# A helical minibinder against a ChrR-like cupin

The binder covered a patch of loops and adjoining strands on a ChrR-like cupin domain-containing protein from Pseudomonadota, where prolines and other nonpolar residues lay among polar and charged side chains. All complex structures were predicted, and effects on binding were computed from their interfaces rather than measured.

Target sequence: MHSKLICAAALMSAAMLAQAAEPPVVALTPTQMKWSSQGGLALPGMEQALLIGAPDKPGPYTIRLKFPAGFKLAPHTHTDSREITILSGSWYTGYGEKTDPAALKKLPAGSFYTEPAGVPHYVEVREPTIIQVSGTGPSGRKFVDPAVEK

Starting 68-residue binder: SSSSLEEMREQLRWLERYLDFLFEMAEDIRKSANSEDPEDYEYLKEGLRQQMKNFMQQMQEFKEKFLQ

Here is the predicted structure of the unmutated complex.
Amino acid sequence: MHSKLICAAALMSAAMLAQAAEPPVVALTPTQMKWSSQGGLALPGMEQALLIGAPDKPGPYTIRLKFPAGFKLAPHTHTDSREITILSGSWYTGYGEKTDPAALKKLPAGSFYTEPAGVPHYVEVREPTIIQVSGTGPSGRKFVDPAVEK
Amino acid sequence: SSSSLEEMREQLRWLERYLDFLFEMAEDIRKSANSEDPEDYEYLKEGLRQQMKNFMQQMQEFKEKFLQ
């Protein structure tokens, strides 16, 4: 009887401690970003800065991504739902399995949009652009057209 | 060792993909040069300049690490 109560209390205490774990205390200025051009889901020309967590690890993440003018992404999906804020420049995006230039929506700095898990979307960048992305890892990327896989 | 060879092969693949990106940027510049928005053309030129510099640095790093 008391052994089961002790085990239950220990499990509840561990769960309470896990739930009581504080979010990270983070305050970063733009010059404190640590940009990297390689790793995980990196693509040529793209840079990433980790703010909270990492997309390739389990758990919540917040990152910034930097793209040059001329960067494009063919239709693809992510394994997690992602929320995106456009911090500078502009972001041209649309939903679907095929890039449709007429369906691209321009999102200038200050814009917000979502990439729900499994929903195909595509991107075009026409000026230097920085976005902030939040999601819950692992964040996989899969191109709709397997011939595009890089 | 085999791990070093695997690393070199992966870096060569990365450099090859980077070259493909540079070629795409160059093509976009050619398409924008005639009657497109002049601001887009200037952004693409500066973008290509920066990406060529980044690529050259990565080529130098590869040479120093694997071809010395």
């Amino acid at each position: 009887m008391h052994s089961k109560l002790i085990c239950a209390a220990a499990l509840m205490s561990a769960a309470m401690l896990a739930q009581a774990a504080e979010p990270p205390v983070v305050a970063l200025t733009p010059t404190q970003m640590k940009w990297s051009s390689q790793g995980g889901l990196a693509l040529p020309g793209m840079e990433q800065a980790l703010l909270i967590g990492a997309p390739d690890k389990p758990g919540p993440y917040t990152i910034r991504l930097k793209f040059p003018a001329g960067f494009k992404l063919a239709p693809h999906t992510h394994t997690d739902s992602r929320e995106i804020t456009i911090l500078s420049g502009s972001w041209y995006t649309g939903y679907g399995e095929k890039t449709d230039p007429a369906a691209l929506k321009k999102l200038p700095a200050g814009s917000f949009y979502t990439e729900p898990a499994g929903v195909p979307h595509y991107v075009e960048v026409r000026e230097p652009t920085i976005i902030q992305v939040s999601g819950t890892g692992p964040s996989g990327r899969k191109f709709v057209d397997p011939a595009v896989e890089k | 060792s085999s791990s070093s060879l695997e690393e070199m092969r992966e870096q060569l693949r990365w450099l090859e993909r980077y070259l493909d990106f540079l070629f795409e940027m160059a093509e976009d510049i050619r398409k924008s040069a005639n009657s497109e928005d002049p601001e887009d053309y200037e952004y693409l030129k500066e973008g290509l300049r920066q990406q060529m510099k980044n690529f050259m640095q990565q080529m130098q790093e590869f040479k120093e690490k694997f071809l010395q």

On binder helix 1, Trp14, Arg17, Tyr18 and Phe21 gathered around target Pro44. At either end of this group, binder Gln11 hydrogen-bonded to target Gln38 and binder Asp28 formed a salt bridge with target Lys72. On helix 2, Tyr43 met target Glu127 and Pro128, while Leu44 and Gln51 rested on target Ala69 and Pro68, respectively. Each step was made from, and compared with, the parent sequence, meaning the best design so far.

## Helix 1 and its neighbors across the Pro44 loop

Step 1 combined D28L with L44F and was predicted to be strongly damaging. The binder could no longer be placed reliably. Leucine could not keep the salt bridge to target Lys72, and phenylalanine may have crowded target Ala69.

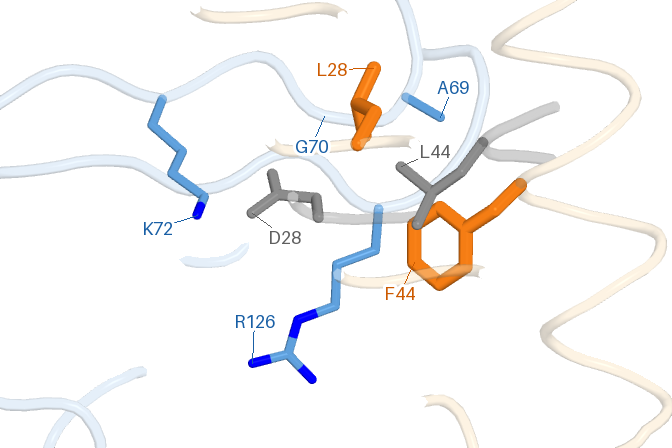
D28L and L44F overlaid on the parent pose near target Ala69 and Lys72, with old side chains gray, new ones orange and target residues blue. Dashes in these pictures mark polar contacts in a single prediction; a bond that most other predictions lack is treated as absent in the text.

For W14F, Y18L and M25L in step 2, the predicted effect was sharply negative. Binder Trp14 had spanned target Gln38, Ala42, Leu43 and Pro44, Tyr18 had lain against that proline, and Met25 had only grazed target Ala69. No dependable binding mode emerged, perhaps because smaller side chains covered the loop less fully.

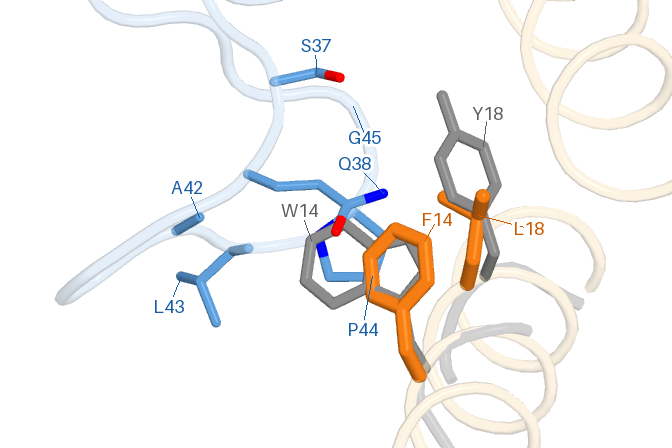
W14F and Y18L overlaid on the parent pose beside target Gln38, Leu43 and Pro44.

Step 3, comprising Y18K, Y43D and Q58M, was computed to be highly unfavorable, and the complex became uncertain. Binder Gln58 had merely brushed target Gln38, but the tyrosines had covered target Pro44 and Pro128. Aspartate may also have been repelled by target Glu127, the former hydrogen-bond partner of binder Tyr43.

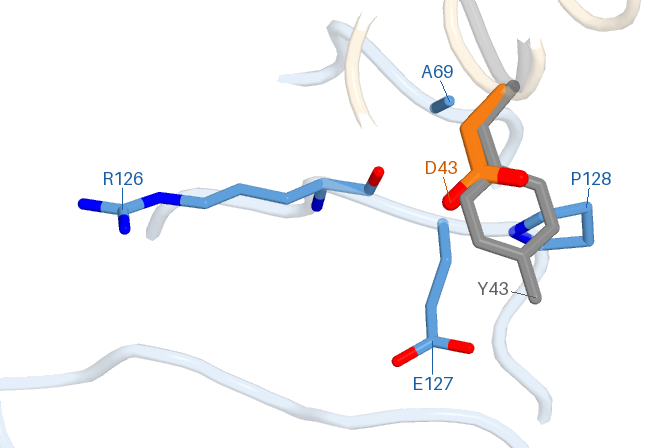
Y43D overlaid on the parent pose near target Glu127 and Pro128.

Q11E, F21V and E24K followed in step 4, with a strongly negative predicted effect. No convincing pose remained. Binder Phe21 had bridged target Pro44, Gly45, Pro68 and Phe71, a span probably beyond valine. The hydrogen bond from binder Gln11 may also have suffered, whereas Glu24 had lacked a steady partner.

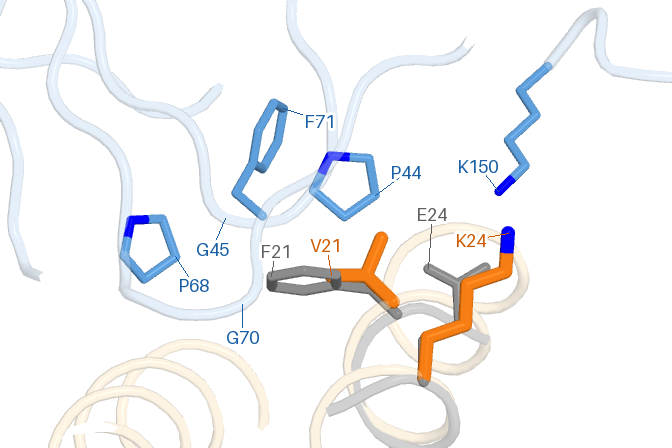
F21V and E24K overlaid on the parent pose near target Pro44, Pro68 and Phe71.

In step 5, Q11H and W14M were predicted to be severely damaging. Both replaced residues had contacted target Gln38, and the variant's placement was doubtful. Flexible methionine was plausibly a poor substitute for the broad, flat indole of tryptophan.

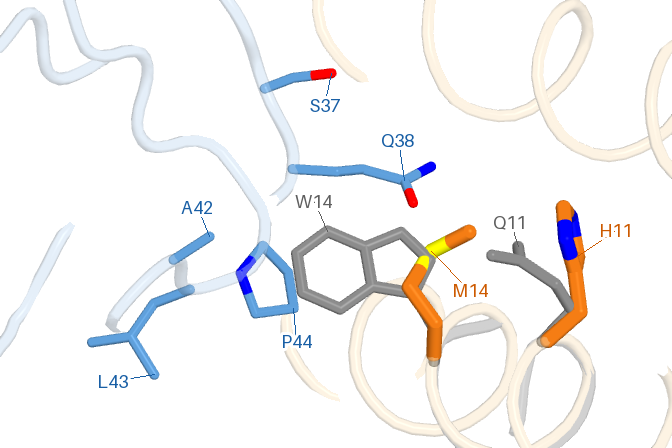
W14M and Q11H overlaid on the parent pose beside target Gln38, Ala42 and Pro44.

## Helix 2 and the surface around Ala69 and Arg126

Step 6 paired Y18F with Y43I and was computed to be unfavorable. It removed a hydroxyl from the ring beside target Pro44, along with the side chain that had hydrogen-bonded to target Glu127. The resulting pose was too uncertain to show which loss mattered.

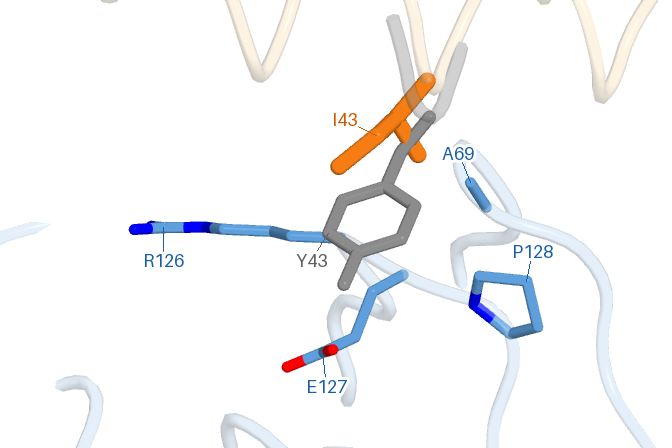
Y43I beside target Arg126, Glu127 and Pro128.

The predicted effect of L44K and Q51V in step 7 was strongly negative. Lysine brought a charge to a nonpolar contact with target Ala69, and valine shortened the side chain that had reached target Pro68. Either could have explained the lack of a well-defined complex.

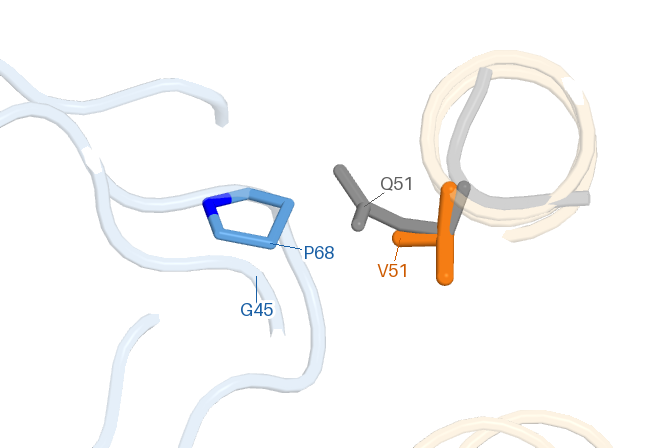
Q51V overlaid on the parent pose near target Gly45 and Pro68.

Step 8 introduced R17W, Y43W and Q51S, which were predicted to be very damaging. The new contacts could not be assigned. Bulky tryptophans may have fitted poorly at target Pro44 and Pro128, and serine was probably too short to reach target Pro68. The starting design remained the parent sequence.

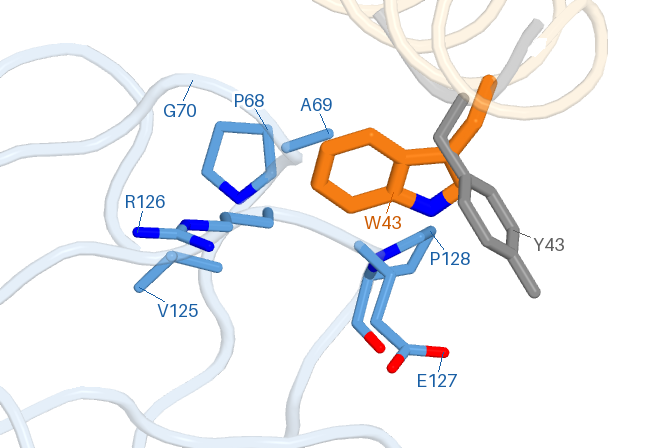
Y43W overlaid on the parent pose near target Ala69, Glu127 and Pro128.

In step 9, E10S and D40Q were predicted to be advantageous, and both entered the parent sequence. Binder Asp40 had scarcely reached target Arg126, whereas the longer Gln40 lay against it and hydrogen-bonded to its backbone. This contact was the likelier cause, since binder position 10 had no steady partner before or after.

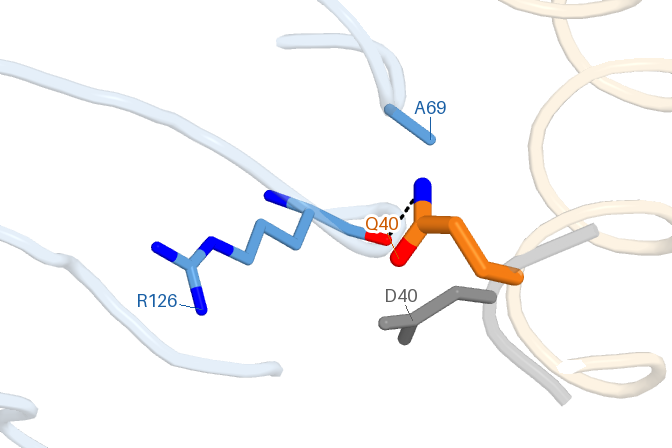
D40Q beside target Ala69 and Arg126.

Step 10 made Y18L and Q40E, computed to be highly unfavorable. The binder lost its defined placement. Leucine removed an aromatic face from target Pro44, and glutamate, though shaped like glutamine, lacked the amide donor that may have bonded to the backbone of target Arg126.

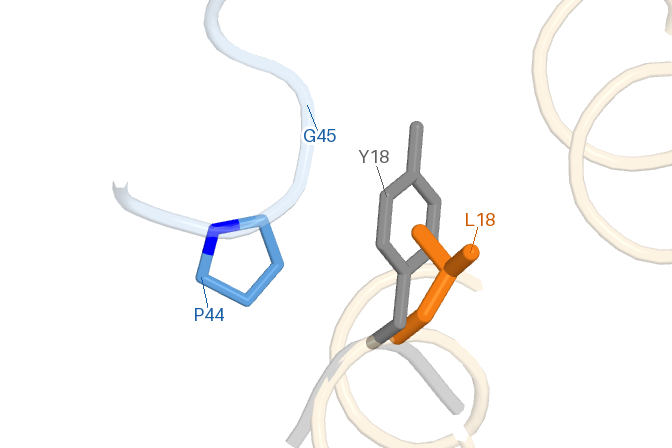
Y18L beside target Pro44 and Gly45.

Q11S and N54L, in step 11, were predicted to be tolerated, with essentially no change, and were not retained. Binder Leu54 packed against target Glu47, which asparagine had only skimmed, and binder Gln51 gained contact with target Gly45. Target Gln38, however, lost its hydrogen bond to binder position 11 and its packing with Trp14. Gains and losses apparently balanced.

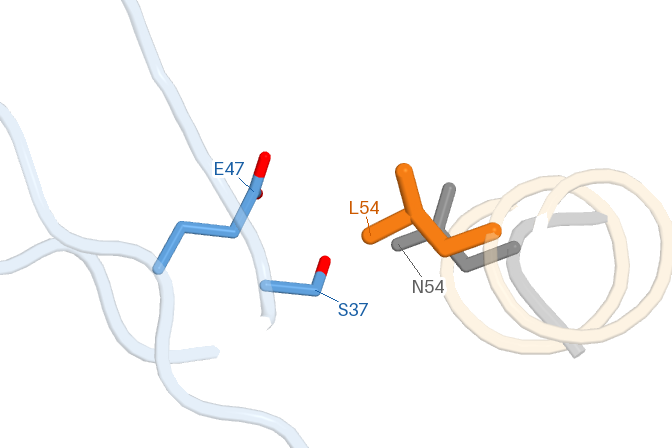
N54L beside target Ser37 and Glu47.

Step 12 combined D20N, R30K and Y43I, and the predicted effect was positive. All three were carried forward, although the contacts did not explain the gain. Binder positions 20 and 30 still had no steady partners, and Ile43 gave up the hydrogen bond to target Glu127 for glancing contacts. Y43I was therefore not always harmful, which cast suspicion on Y18F in step 6, though the backgrounds differed.

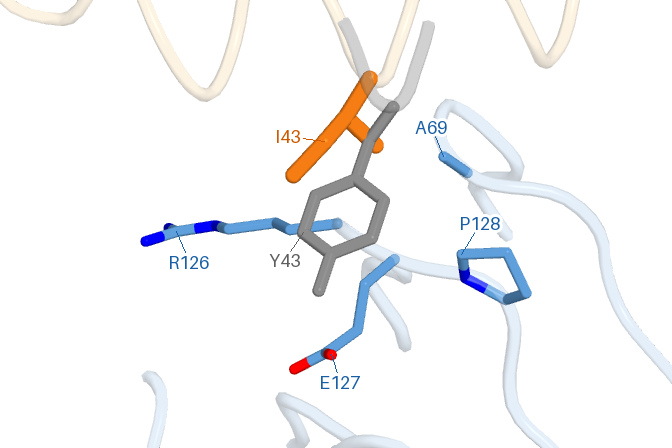
Y43I among target Ala69, Arg126, Glu127 and Pro128.

## The aromatic cluster and its polar surroundings

F21A and Q58K, in step 13, were computed to be strongly unfavorable. In the parent sequence, Phe21 also reached target Lys150, and Gln58 hydrogen-bonded to target Ser37 and Gln38. No reliable complex was obtained. Alanine probably left a gap between target Pro44 and Phe71, as valine may have done, while lysine could have disrupted the hydrogen bonds.

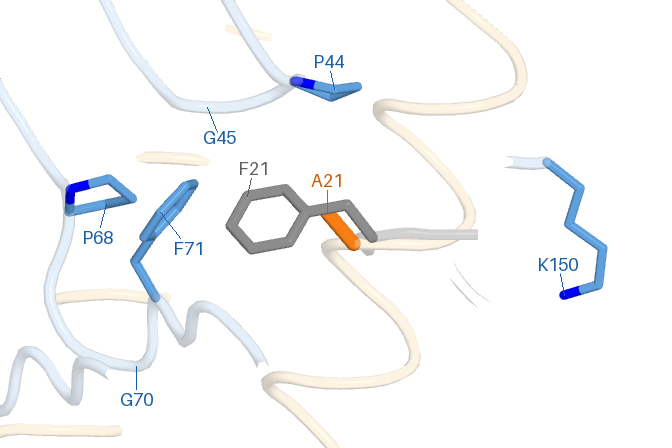
F21A among target Pro44, Pro68, Phe71 and Lys150.

Step 14 brought W14L and Y18I, predicted to be severely damaging. Both positions stayed hydrophobic, yet the pose became uncertain. This suggested that target Pro44 favored aromatic faces, which commonly stack against proline rings.

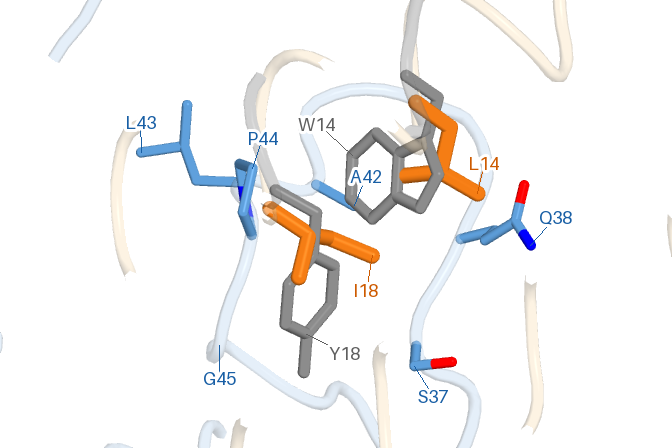
W14L and Y18I overlaid on the parent pose beside target Ala42, Leu43 and Pro44.

With W14F and Y18P in step 15, the predicted effect was strongly negative. The binder's position was again unresolved. Besides reducing aromatic cover over target Pro44, the edits placed a proline within helix 1, where its missing backbone NH could have distorted the helix.

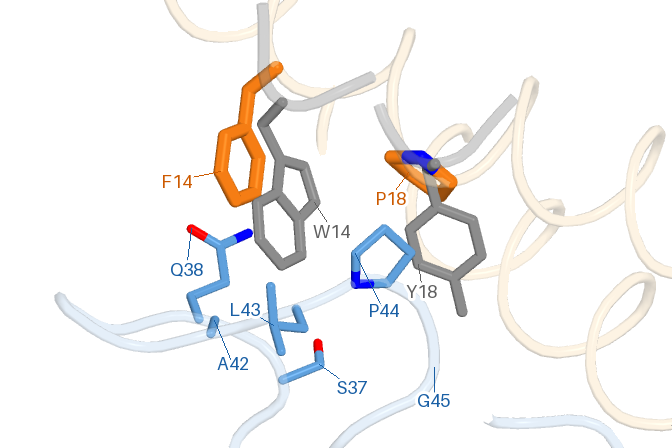
W14F and Y18P beside target Gln38, Leu43 and Pro44.

Step 16, comprising Q11D, W14F and Y18F, was computed to be highly unfavorable. Both phenylalanines still met target Pro44, but binder Arg17 no longer did. Target Gln38 lost its packing with binder position 14 and its hydrogen bonds to positions 11 and 58. Aromatic rings alone thus seemed insufficient to preserve the surrounding contacts.

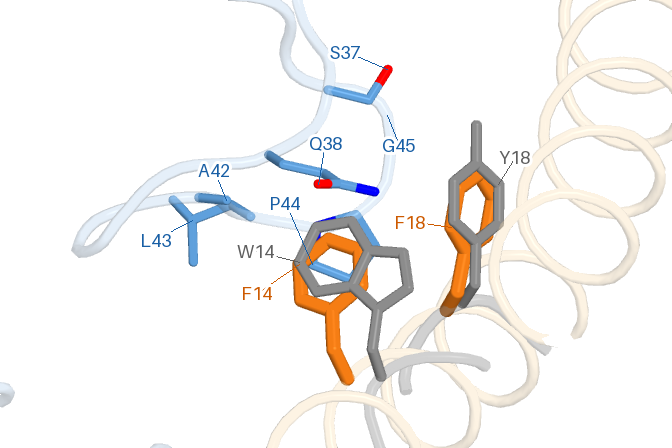
W14F and Y18F beside target Gln38, Ala42 and Pro44.

In step 17, G47S and N54K were predicted to be advantageous, and both were kept. Where glycine had made no steady contact, binder Ser47 rested on target Ala69 and hydrogen-bonded to its backbone. Binder Lys54 formed a salt bridge with target Glu47, a charge pairing unavailable to the leucine of step 11. Together these apparently outweighed the loss of contact between binder Phe21 and target Pro68, and the approach of binder Arg17 to the like-charged target Arg141.

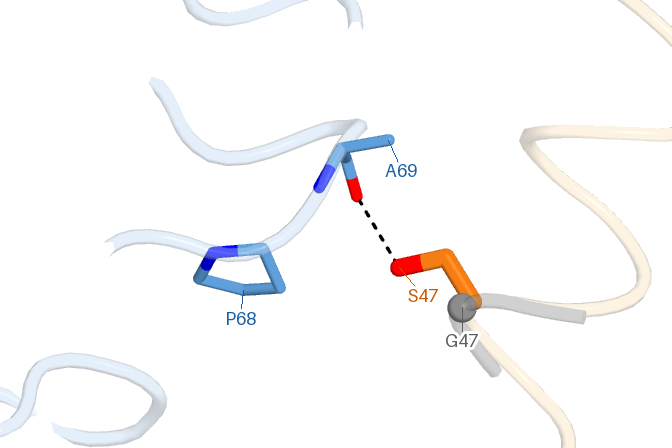
G47S beside target Pro68 and Ala69.

## The interface as a whole

The best design came from step 17 and carried E10S, D20N, R30K, D40Q, Y43I, G47S and N54K. It was computed to be far more favorable than the start. Its confidently modelled interface also included a salt bridge between binder Arg13 and target Glu149.

Final sequence: SSSSLEEMRSQLRWLERYLNFLFEMAEDIKKSANSEDPEQYEILKESLRQQMKKFMQQMQEFKEKFLQ

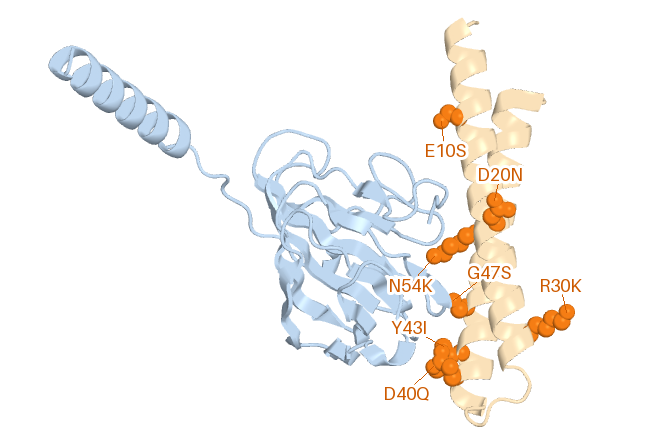
The final complex, with the target pale blue, the binder pale orange and side chains differing from the start as orange spheres.

Because no edit was tested alone, preferences at individual positions remained inferences. The predictions favored an aromatic core of binder Trp14, Tyr18 and Phe21 around target Pro44, supported by Leu44 on target Ala69 and Gln51 on target Pro68. Around it, they favored neutral polar side chains able to reach the target backbone, namely binder Gln40 and Ser47. They also favored complementary charges, with binder Asp28 facing target Lys72 and binder Lys54 facing target Glu47.

The combinations to avoid were those that shrank the core aromatics, put proline at binder position 18, or placed lysine at 44, glutamate at 40 or aspartate at 43. Every predicted gain kept the three core aromatic residues and changed the positions around them.